A bulky tryptophan on one loop, an isoleucine and a proline on another, and several arginines around them: this site on the ricin B lectin domain-containing protein from Agaricus bisporus asked a binder to cover greasy surfaces while accommodating charged ones. Nothing was measured in a lab, so every structure and ranking here is a computational prediction.

Target sequence: MSQSLAGKFKFAYKGGEVSASRTWGTIQTSRVYIDNRDNGEFAKWEVVPAGNNSELYIRNVGVGDYSCGEPSPNARVIGKEEDKTAWCIEQSDGNSCRIRYPNRDLYWTAIPVRTQIPGRVAWEIFLESGDSTAAEQRFELVRVEG

Starting minibinder, 82 residues: DEIEKKLEELLEEGDEKKIRKFFEEQKKKMKKDGDITDEEYANVLDLFISLAKPYKKLSPEEKKQSVDPDYLDIVAFLKDNQ

Co-folded model of the target and the binder:
Amino acid sequence: MSQSLAGKFKFAYKGGEVSASRTWGTIQTSRVYIDNRDNGEFAKWEVVPAGNNSELYIRNVGVGDYSCGEPSPNARVIGKEEDKTAWCIEQSDGNSCRIRYPNRDLYWTAIPVRTQIPGRVAWEIFLESGDSTAAEQRFELVRVEG
Amino acid sequence: DEIEKKLEELLEEGDEKKIRKFFEEQKKKMKKDGDITDEEYANVLDLFISLAKPYKKLSPEEKKQSVDPDYLDIVAFLKDNQ
Repeated sequence: MSQSLAGKFKFAYKGGEVSASRTWGTIQTSRVYIDNRDNGEFAKWEVVPAGNNSELYIRNVGVGDYSCGEPSPNARVIGKEEDKTAWCIEQSDGNSCRIRYPNRDLYWTAIPVRTQIPGRVAWEIFLESGDSTAAEQRFELVRVEG
Repeated sequence: DEIEKKLEELLEEGDEKKIRKFFEEQKKKMKKDGDITDEEYANVLDLFISLAKPYKKLSPEEKKQSVDPDYLDIVAFLKDNQ
């Protein structure tokens, strides 16, 4: 039997970690972003089988929301309490992985977005066509101990 | 840090006049080298005020479960430009 992906993980990207939080302006959904600050439980994700061998729900431990994305190019990955997307995690050598919408050529892609604060850029996750050479689609899957 | 503590107090109280007074005081401490325009500074102030209103409506449990990255960026902005 292959190694199970069920458990708690962090998704690292270039010195930062994928995190989620509900912003103070809205409590129905959460923002999913990459952040190099220590976000504790908001940077931890529970990976749960979605009822078949290849599909997984990815739930943020801190906010309790599931990662979601509409199946279209440029859709933003966000967190929702009751709606959830079943994802496919494609592992490669080492801890490297890519996260894909099932039966679609749509991958988690780290993209910098301009903010209202001078000199600040928010890193967010969008669904984009797969590109095996794109570093912005590769995340390090790090199992959380304890 | 004194800036982070003061911002937390302003956020909890939610008094717009006190918020504006604090930001005006911080503006006077900023180096006048032309990197940050008056308009850009005012936009950061307006963003903080826009966060304080919904923050005040959060329950204690919701406050513990939320981290607003815009707030964290405002804190960093003020610390970096002092």

At the start, the binder surrounded target Trp24 with Leu11, Leu51, Pro54, Tyr55, Leu58, Asp68 and Tyr71, and laid Phe77 against target Ile117 and Pro118. Binder Asp70, Asp73 and Asp80 formed salt bridges with target Arg31, Arg37 and Arg120, respectively. Each mutant was built on, and compared with, the best design so far, called the baseline.

## A proline in helix 3

Pro54Asp ranked higher and became the baseline. Both residues rested against target Trp24 and Gly25, so the contacts did not explain the gain. Removing a proline may have eased the helix, or an acid may have suited this arginine-rich site.

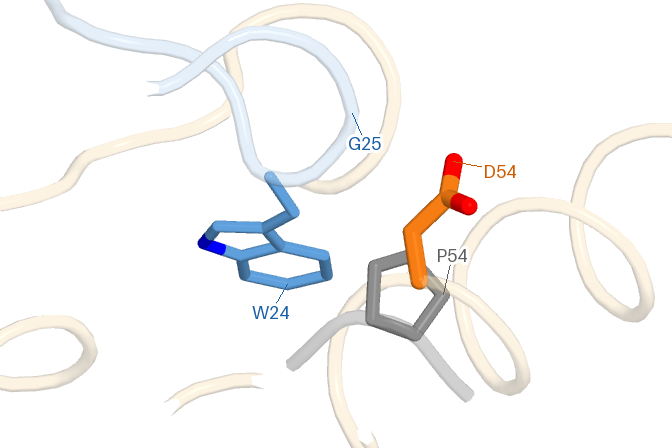
Pro54Asp beside target Trp24 and Gly25, with the old side chain in gray, the new one in orange and target residues in blue. Dashes in these pictures mark polar contacts in a single prediction; some don't hold up in repeat predictions, and the text doesn't count them.

## A ring and an amide

Leu11Phe/Asp73Gln ranked lower and was dropped. Phe11 still touched target Trp24, while Gln73 traded the salt bridge with target Arg37 for hydrogen bonds to target Arg120 and the Val121 backbone. The lost charge pair was a plausible cause, though the larger ring could have contributed.

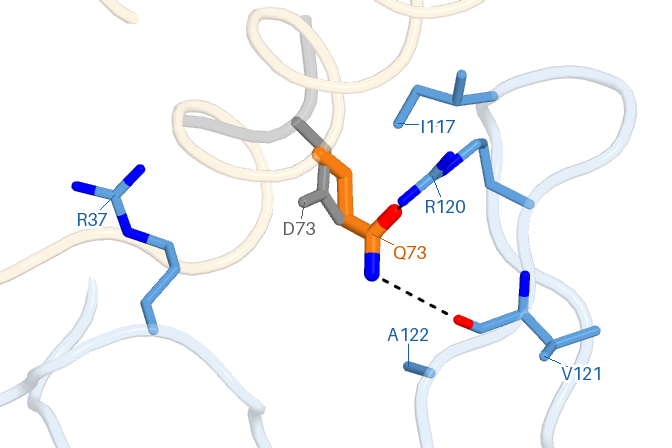
Asp73Gln among target Arg37, Ile117, Arg120 and Val121.

## The entrance to helix 5

Asp68Leu/Pro69Arg ranked far lower, and the binder could no longer be placed reliably. In the baseline, Asp68 hydrogen-bonded to the backbone of target Trp24, and Pro69 lay against target Tyr33. A leucine side chain cannot make that bond, and arginine probably brought unwelcome positive charge.

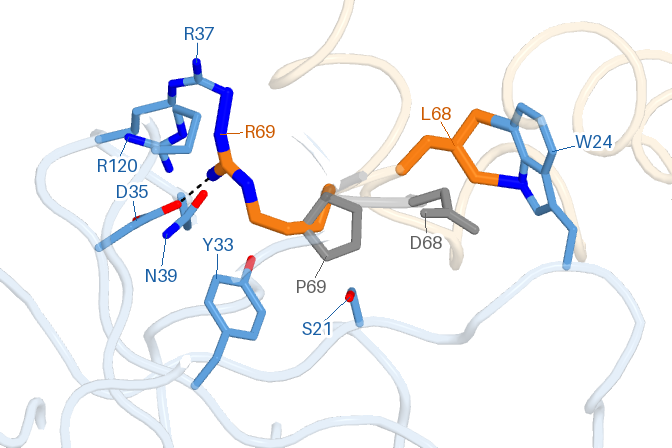
Asp68Leu/Pro69Arg with target residues including Trp24, Tyr33 and Arg37.

## Positions 40 and 67

Glu40Gln/Val67Arg ranked higher, and both mutations were kept. Gln40 stayed against target Pro118. Arg67 preserved valine's contacts with target Ser21 and Phe42 and added hydrogen bonds to target Asn39 and the Arg22 and Asp38 backbones. That network may have outweighed repulsion from nearby target Arg37.

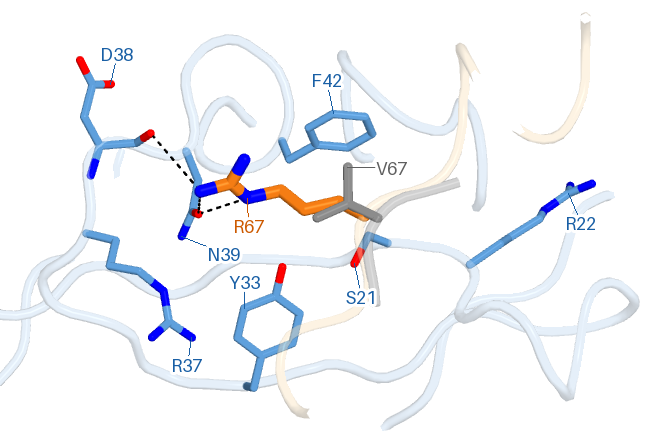
Val67Arg amid target Ser21, Arg22, Arg37, Asp38, Asn39 and Phe42.

## Helix 4 and a hydroxyl

Glu62Gln/Gln65Lys/Tyr71Phe left the ranking about the same, so the baseline stood. Positions 62 and 65 only grazed target Ile27 and Phe42, before and after. Phe71 met target Trp24 as tyrosine had, suggesting that the hydroxyl mattered little.

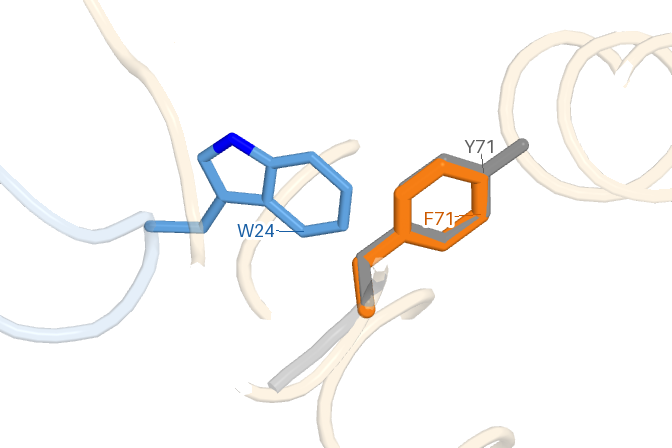
Tyr71Phe next to target Trp24.

## Around the target's tryptophan

Leu51Phe/Asp54Ile/Glu62Pro ranked far lower. Phe51 and Ile54 still contacted target Trp24, but binder Arg67 lost its backbone hydrogen bond with target Arg22 and its packing against Asn39. Extra bulk, a missing acid or a proline in helix 4 could each have disturbed the fit.

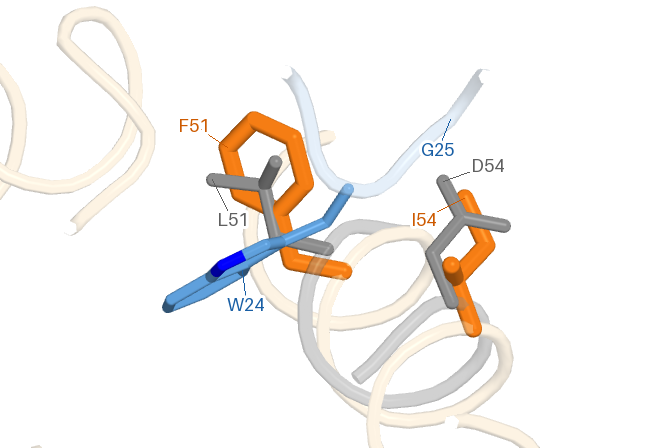
Leu51Phe and Asp54Ile beside target Trp24 and Gly25.

## An aromatic at position 72

With Leu72Tyr, the ranking held steady and the baseline kept leucine. Either side chain lay against target Arg37, so the ring apparently added nothing useful.

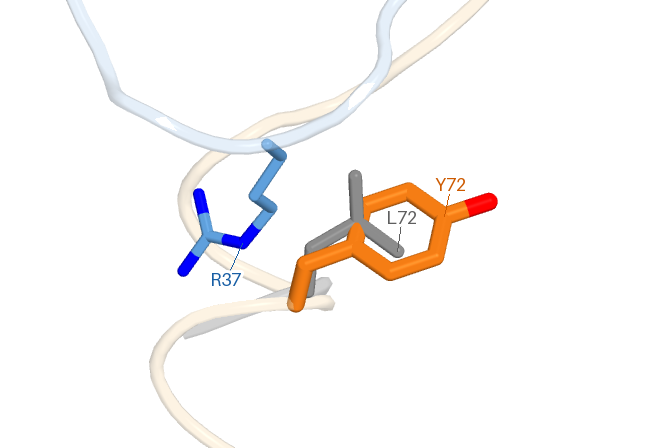
Leu72Tyr alongside target Arg37.

## A lysine in helix 3

Ser50Lys made no real difference and was not kept. Neither residue held a consistent contact with the target, which probably left the new charge little to act on.

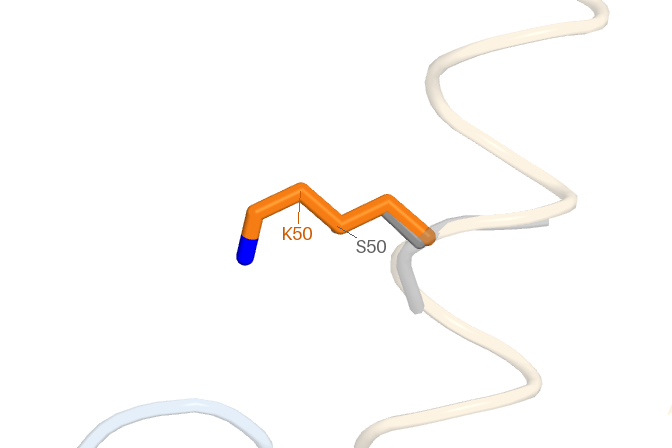
Ser50Lys, with no target residue close enough to draw.

## Neighboring rings

Tyr71Phe/Leu72Tyr ranked about level with the baseline, which stayed in place. Phe71 remained against target Trp24, and Tyr72 added a backbone hydrogen bond to its packing on target Arg37. An extra modelled bond did not guarantee a higher rank.

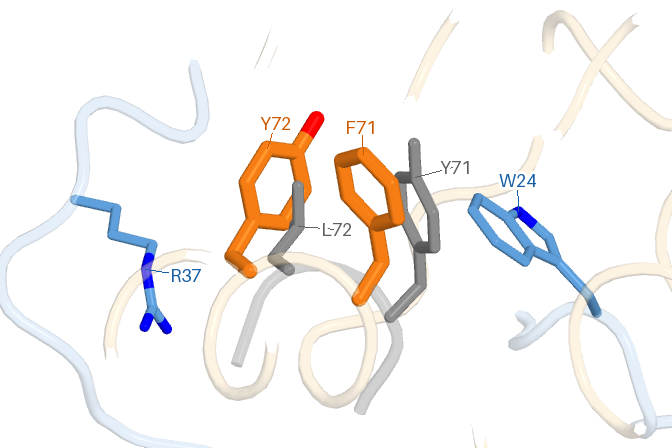
Tyr71Phe/Leu72Tyr with target Trp24 and Arg37.

## Valine revisited

The reversion Arg67Val ranked lower, so arginine stayed. Valine retained the contacts with target Ser21 and Phe42 but gave up the bonds to Arg22, Asp38 and Asn39. Because binder Gln40 remained, this mutant isolated a benefit of Arg67, most likely its polar network.

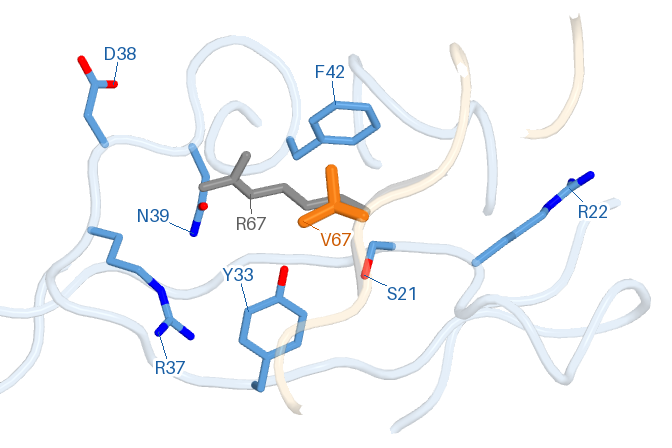
Arg67Val amid target Ser21, Arg22, Asp38, Asn39 and Phe42.

## Longer side chains at 47 and 80

Leu47Met/Asp80Glu ranked about the same and was set aside. Met47 covered target Ile117 as leucine had, and Glu80 preserved the salt bridge with target Arg120. Similar chemistry appeared to do similar work.

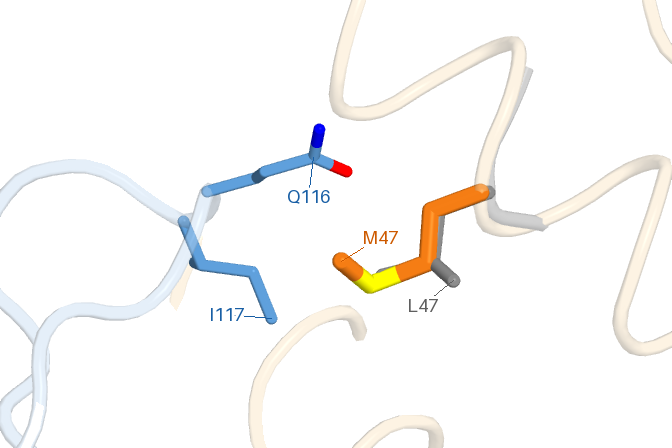
Leu47Met near target Gln116 and Ile117.

## A polar residue at 47

The ranking was essentially unchanged by Leu47Asn, and leucine stayed. Asn47 left target Ile117 to hydrogen-bond with target Gln116, while binder Val44 picked up contact with Ile117. That substitute cover may explain the position's tolerance.

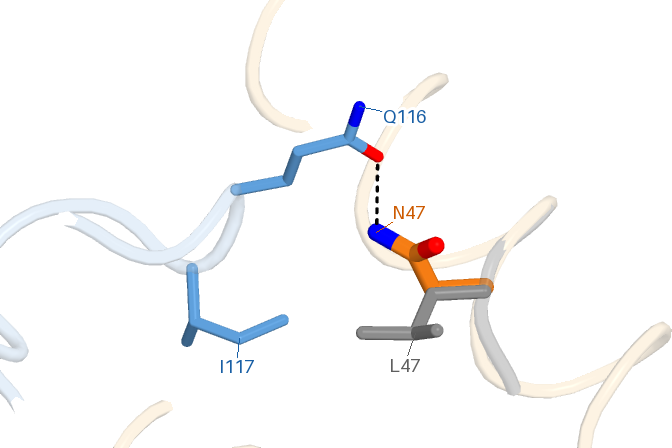
Leu47Asn near target Gln116 and Ile117.

## Positions 54 and 74

Asp54Glu/Ile74Phe came out lower in the ranking. Glu54 kept both the charge and the contacts with target Trp24 and Gly25, whereas Phe74 only brushed target Ile117, where isoleucine had packed. Poorer fit at 74 was the more visible explanation, but neither mutation was tested alone.

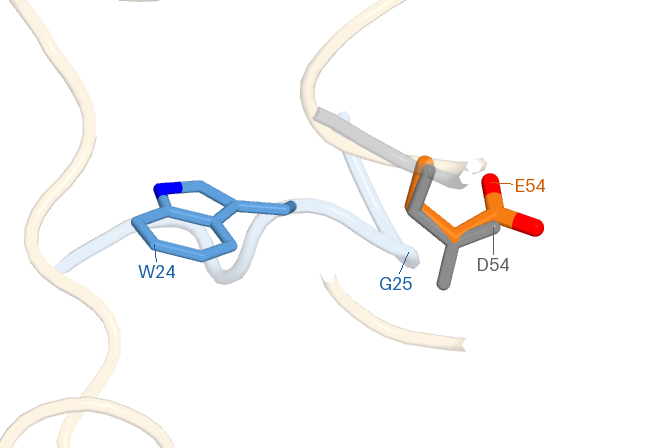
Asp54Glu beside target Trp24 and Gly25.

## Hydrophobic swaps around helix 5

Asp68Ile/Asp70Phe/Phe77Leu ranked far lower and yielded no trustworthy binding arrangement. It removed the side chain that hydrogen-bonded to the target Trp24 backbone, the acid paired with target Arg31, and the ring covering target Ile117 and Pro118. Both mutants with a hydrophobic residue at 68 had now fared badly, implicating that position without isolating it.

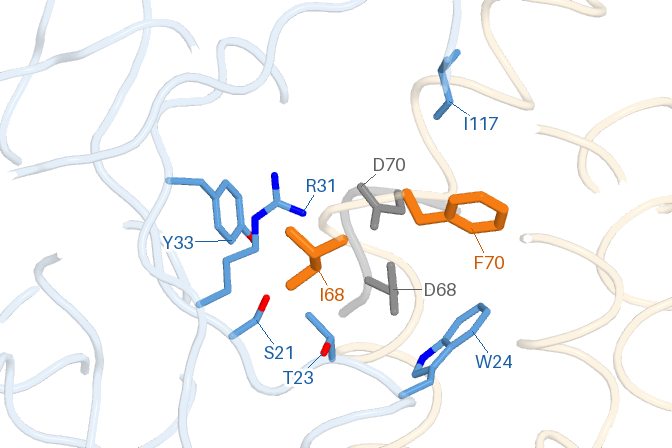
Asp68Ile and Asp70Phe laid onto the earlier design's pose, with target Thr23, Trp24, Arg31 and Tyr33.

## Threonine and tyrosine

Arg67Thr/Ala76Tyr fell far lower in rank. Of arginine's contacts, the short Thr67 kept only the backbone hydrogen bond to target Ser21. Tyr76 leaned on target Arg37 and Arg120 but lost alanine's backbone bond to the latter. The earlier reversion suggested that losing Arg67 explained at least part of the drop.

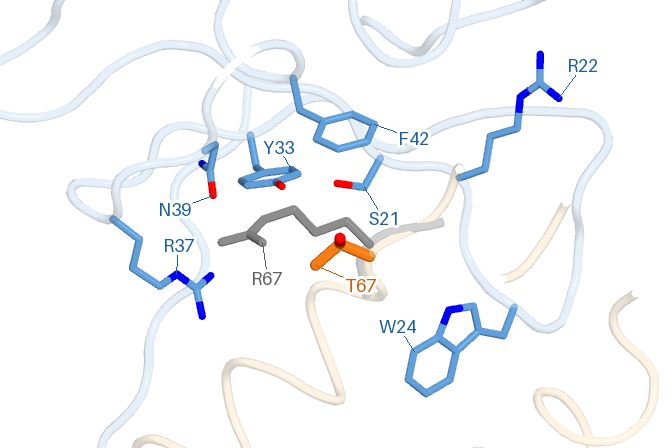
Arg67Thr among target Ser21, Arg22, Asn39 and Phe42.

## Helices 2 and 4

Lys27Leu/Gln65Arg ranked higher and became the baseline. Position 27 had no lasting target contact in either form, and position 65 merely skimmed target Phe42. The contacts did not explain the gain or show which mutation produced it.

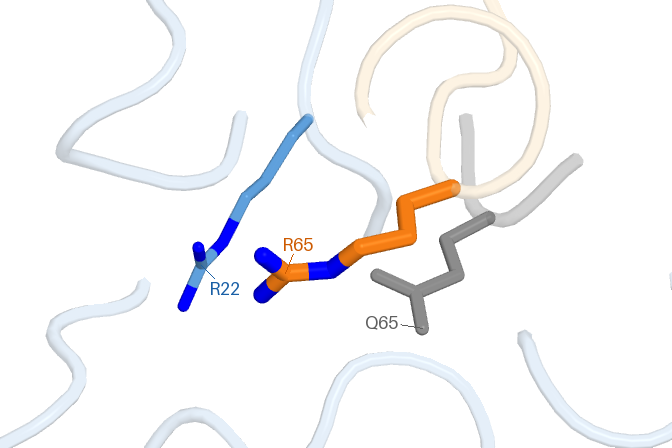
Gln65Arg near target Arg22.

## Positions 55 and 70

Tyr55Ile/Asp70Glu ranked lower and was discarded. Ile55 still sat against target Trp24, but Glu70 lost aspartate's salt bridge and made only glancing contact with target Arg31 and Ile117. The longer acid may have fitted poorly despite its identical charge.

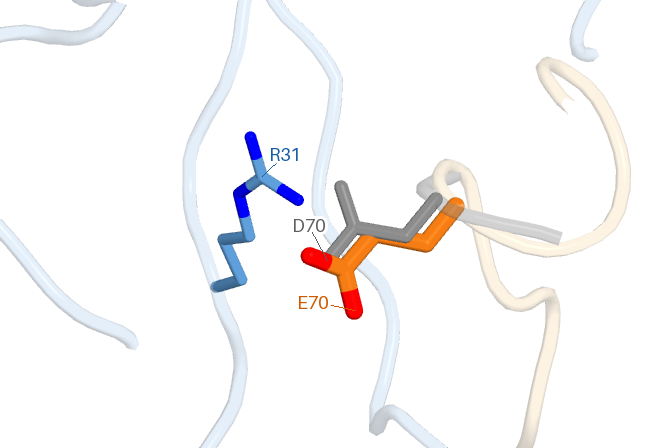
Asp70Glu beside target Arg31.

## An isoleucine and two glutamates

Tyr55Ile/Asp68Glu/Asp80Glu ranked higher, and all three mutations were kept. Ile55 stayed against target Trp24, and Glu68 preserved the hydrogen bond to that residue's backbone. Glu80 restored a salt bridge with target Arg120 that Asp80 had by then lost. No single mutation could be credited.

Ile55 had also appeared in the previous mutant, which pointed toward Glu70 as the trouble there. Yet binder Asp70 lost its bridge to target Arg31 here, so a broken bridge alone was an incomplete explanation for that drop.

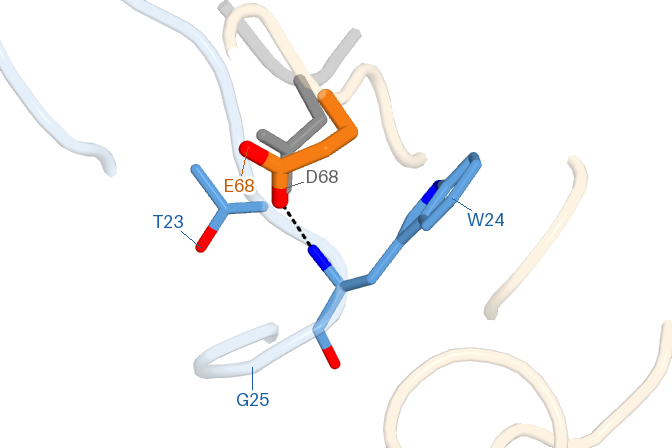
Asp68Glu with target Thr23, Trp24 and Gly25.

## What this target wants

That last mutant was the best overall, ranking far higher than the start, with a confidently predicted interface. It carried Lys27Leu/Glu40Gln/Pro54Asp/Tyr55Ile/Gln65Arg/Val67Arg/Asp68Glu/Asp80Glu.

Final sequence: DEIEKKLEELLEEGDEKKIRKFFEEQLKKMKKDGDITDEQYANVLDLFISLAKDIKKLSPEEKKRSREPDYLDIVAFLKENQ

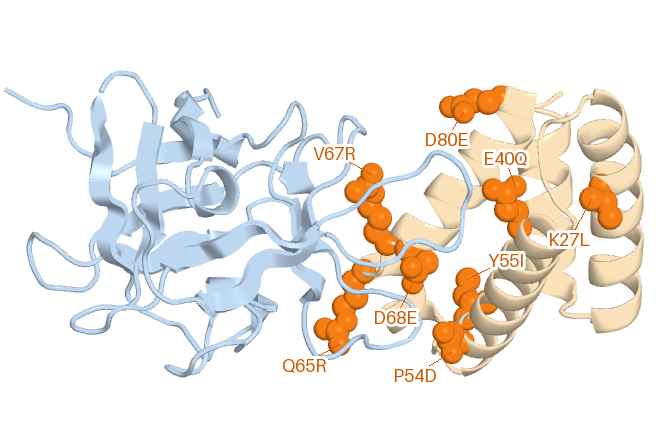
The final complex, with the target in pale blue, the binder in pale orange and side chains that differ from the start as orange spheres.

The predictions favored a hydrophobic cradle for target Trp24, built from binder positions 11, 51, 55, 58 and 71, with aspartate at 54 and an acid at 68 to hydrogen-bond to the tryptophan's backbone. At binder position 67 they favored arginine, long and polar enough to reach target Asn39. Asp54 and Arg67 had the cleanest support, each from a single mutation.

Elsewhere, the best design covered the target's Ile117 and Pro118 patch with binder Ile74 and Phe77, and offered acids at 73 and 80 to target Arg37 and Arg120. Binder positions 47, 50, 71 and 72 tolerated the substitutions tried.

The predictions argued against a short side chain at 67. With less certainty, because these mutations came in combinations, they also disfavored hydrophobic residues at 68, replacing Asp70, neutralizing Asp73, and adding bulk at 11, 51, 54 or 74.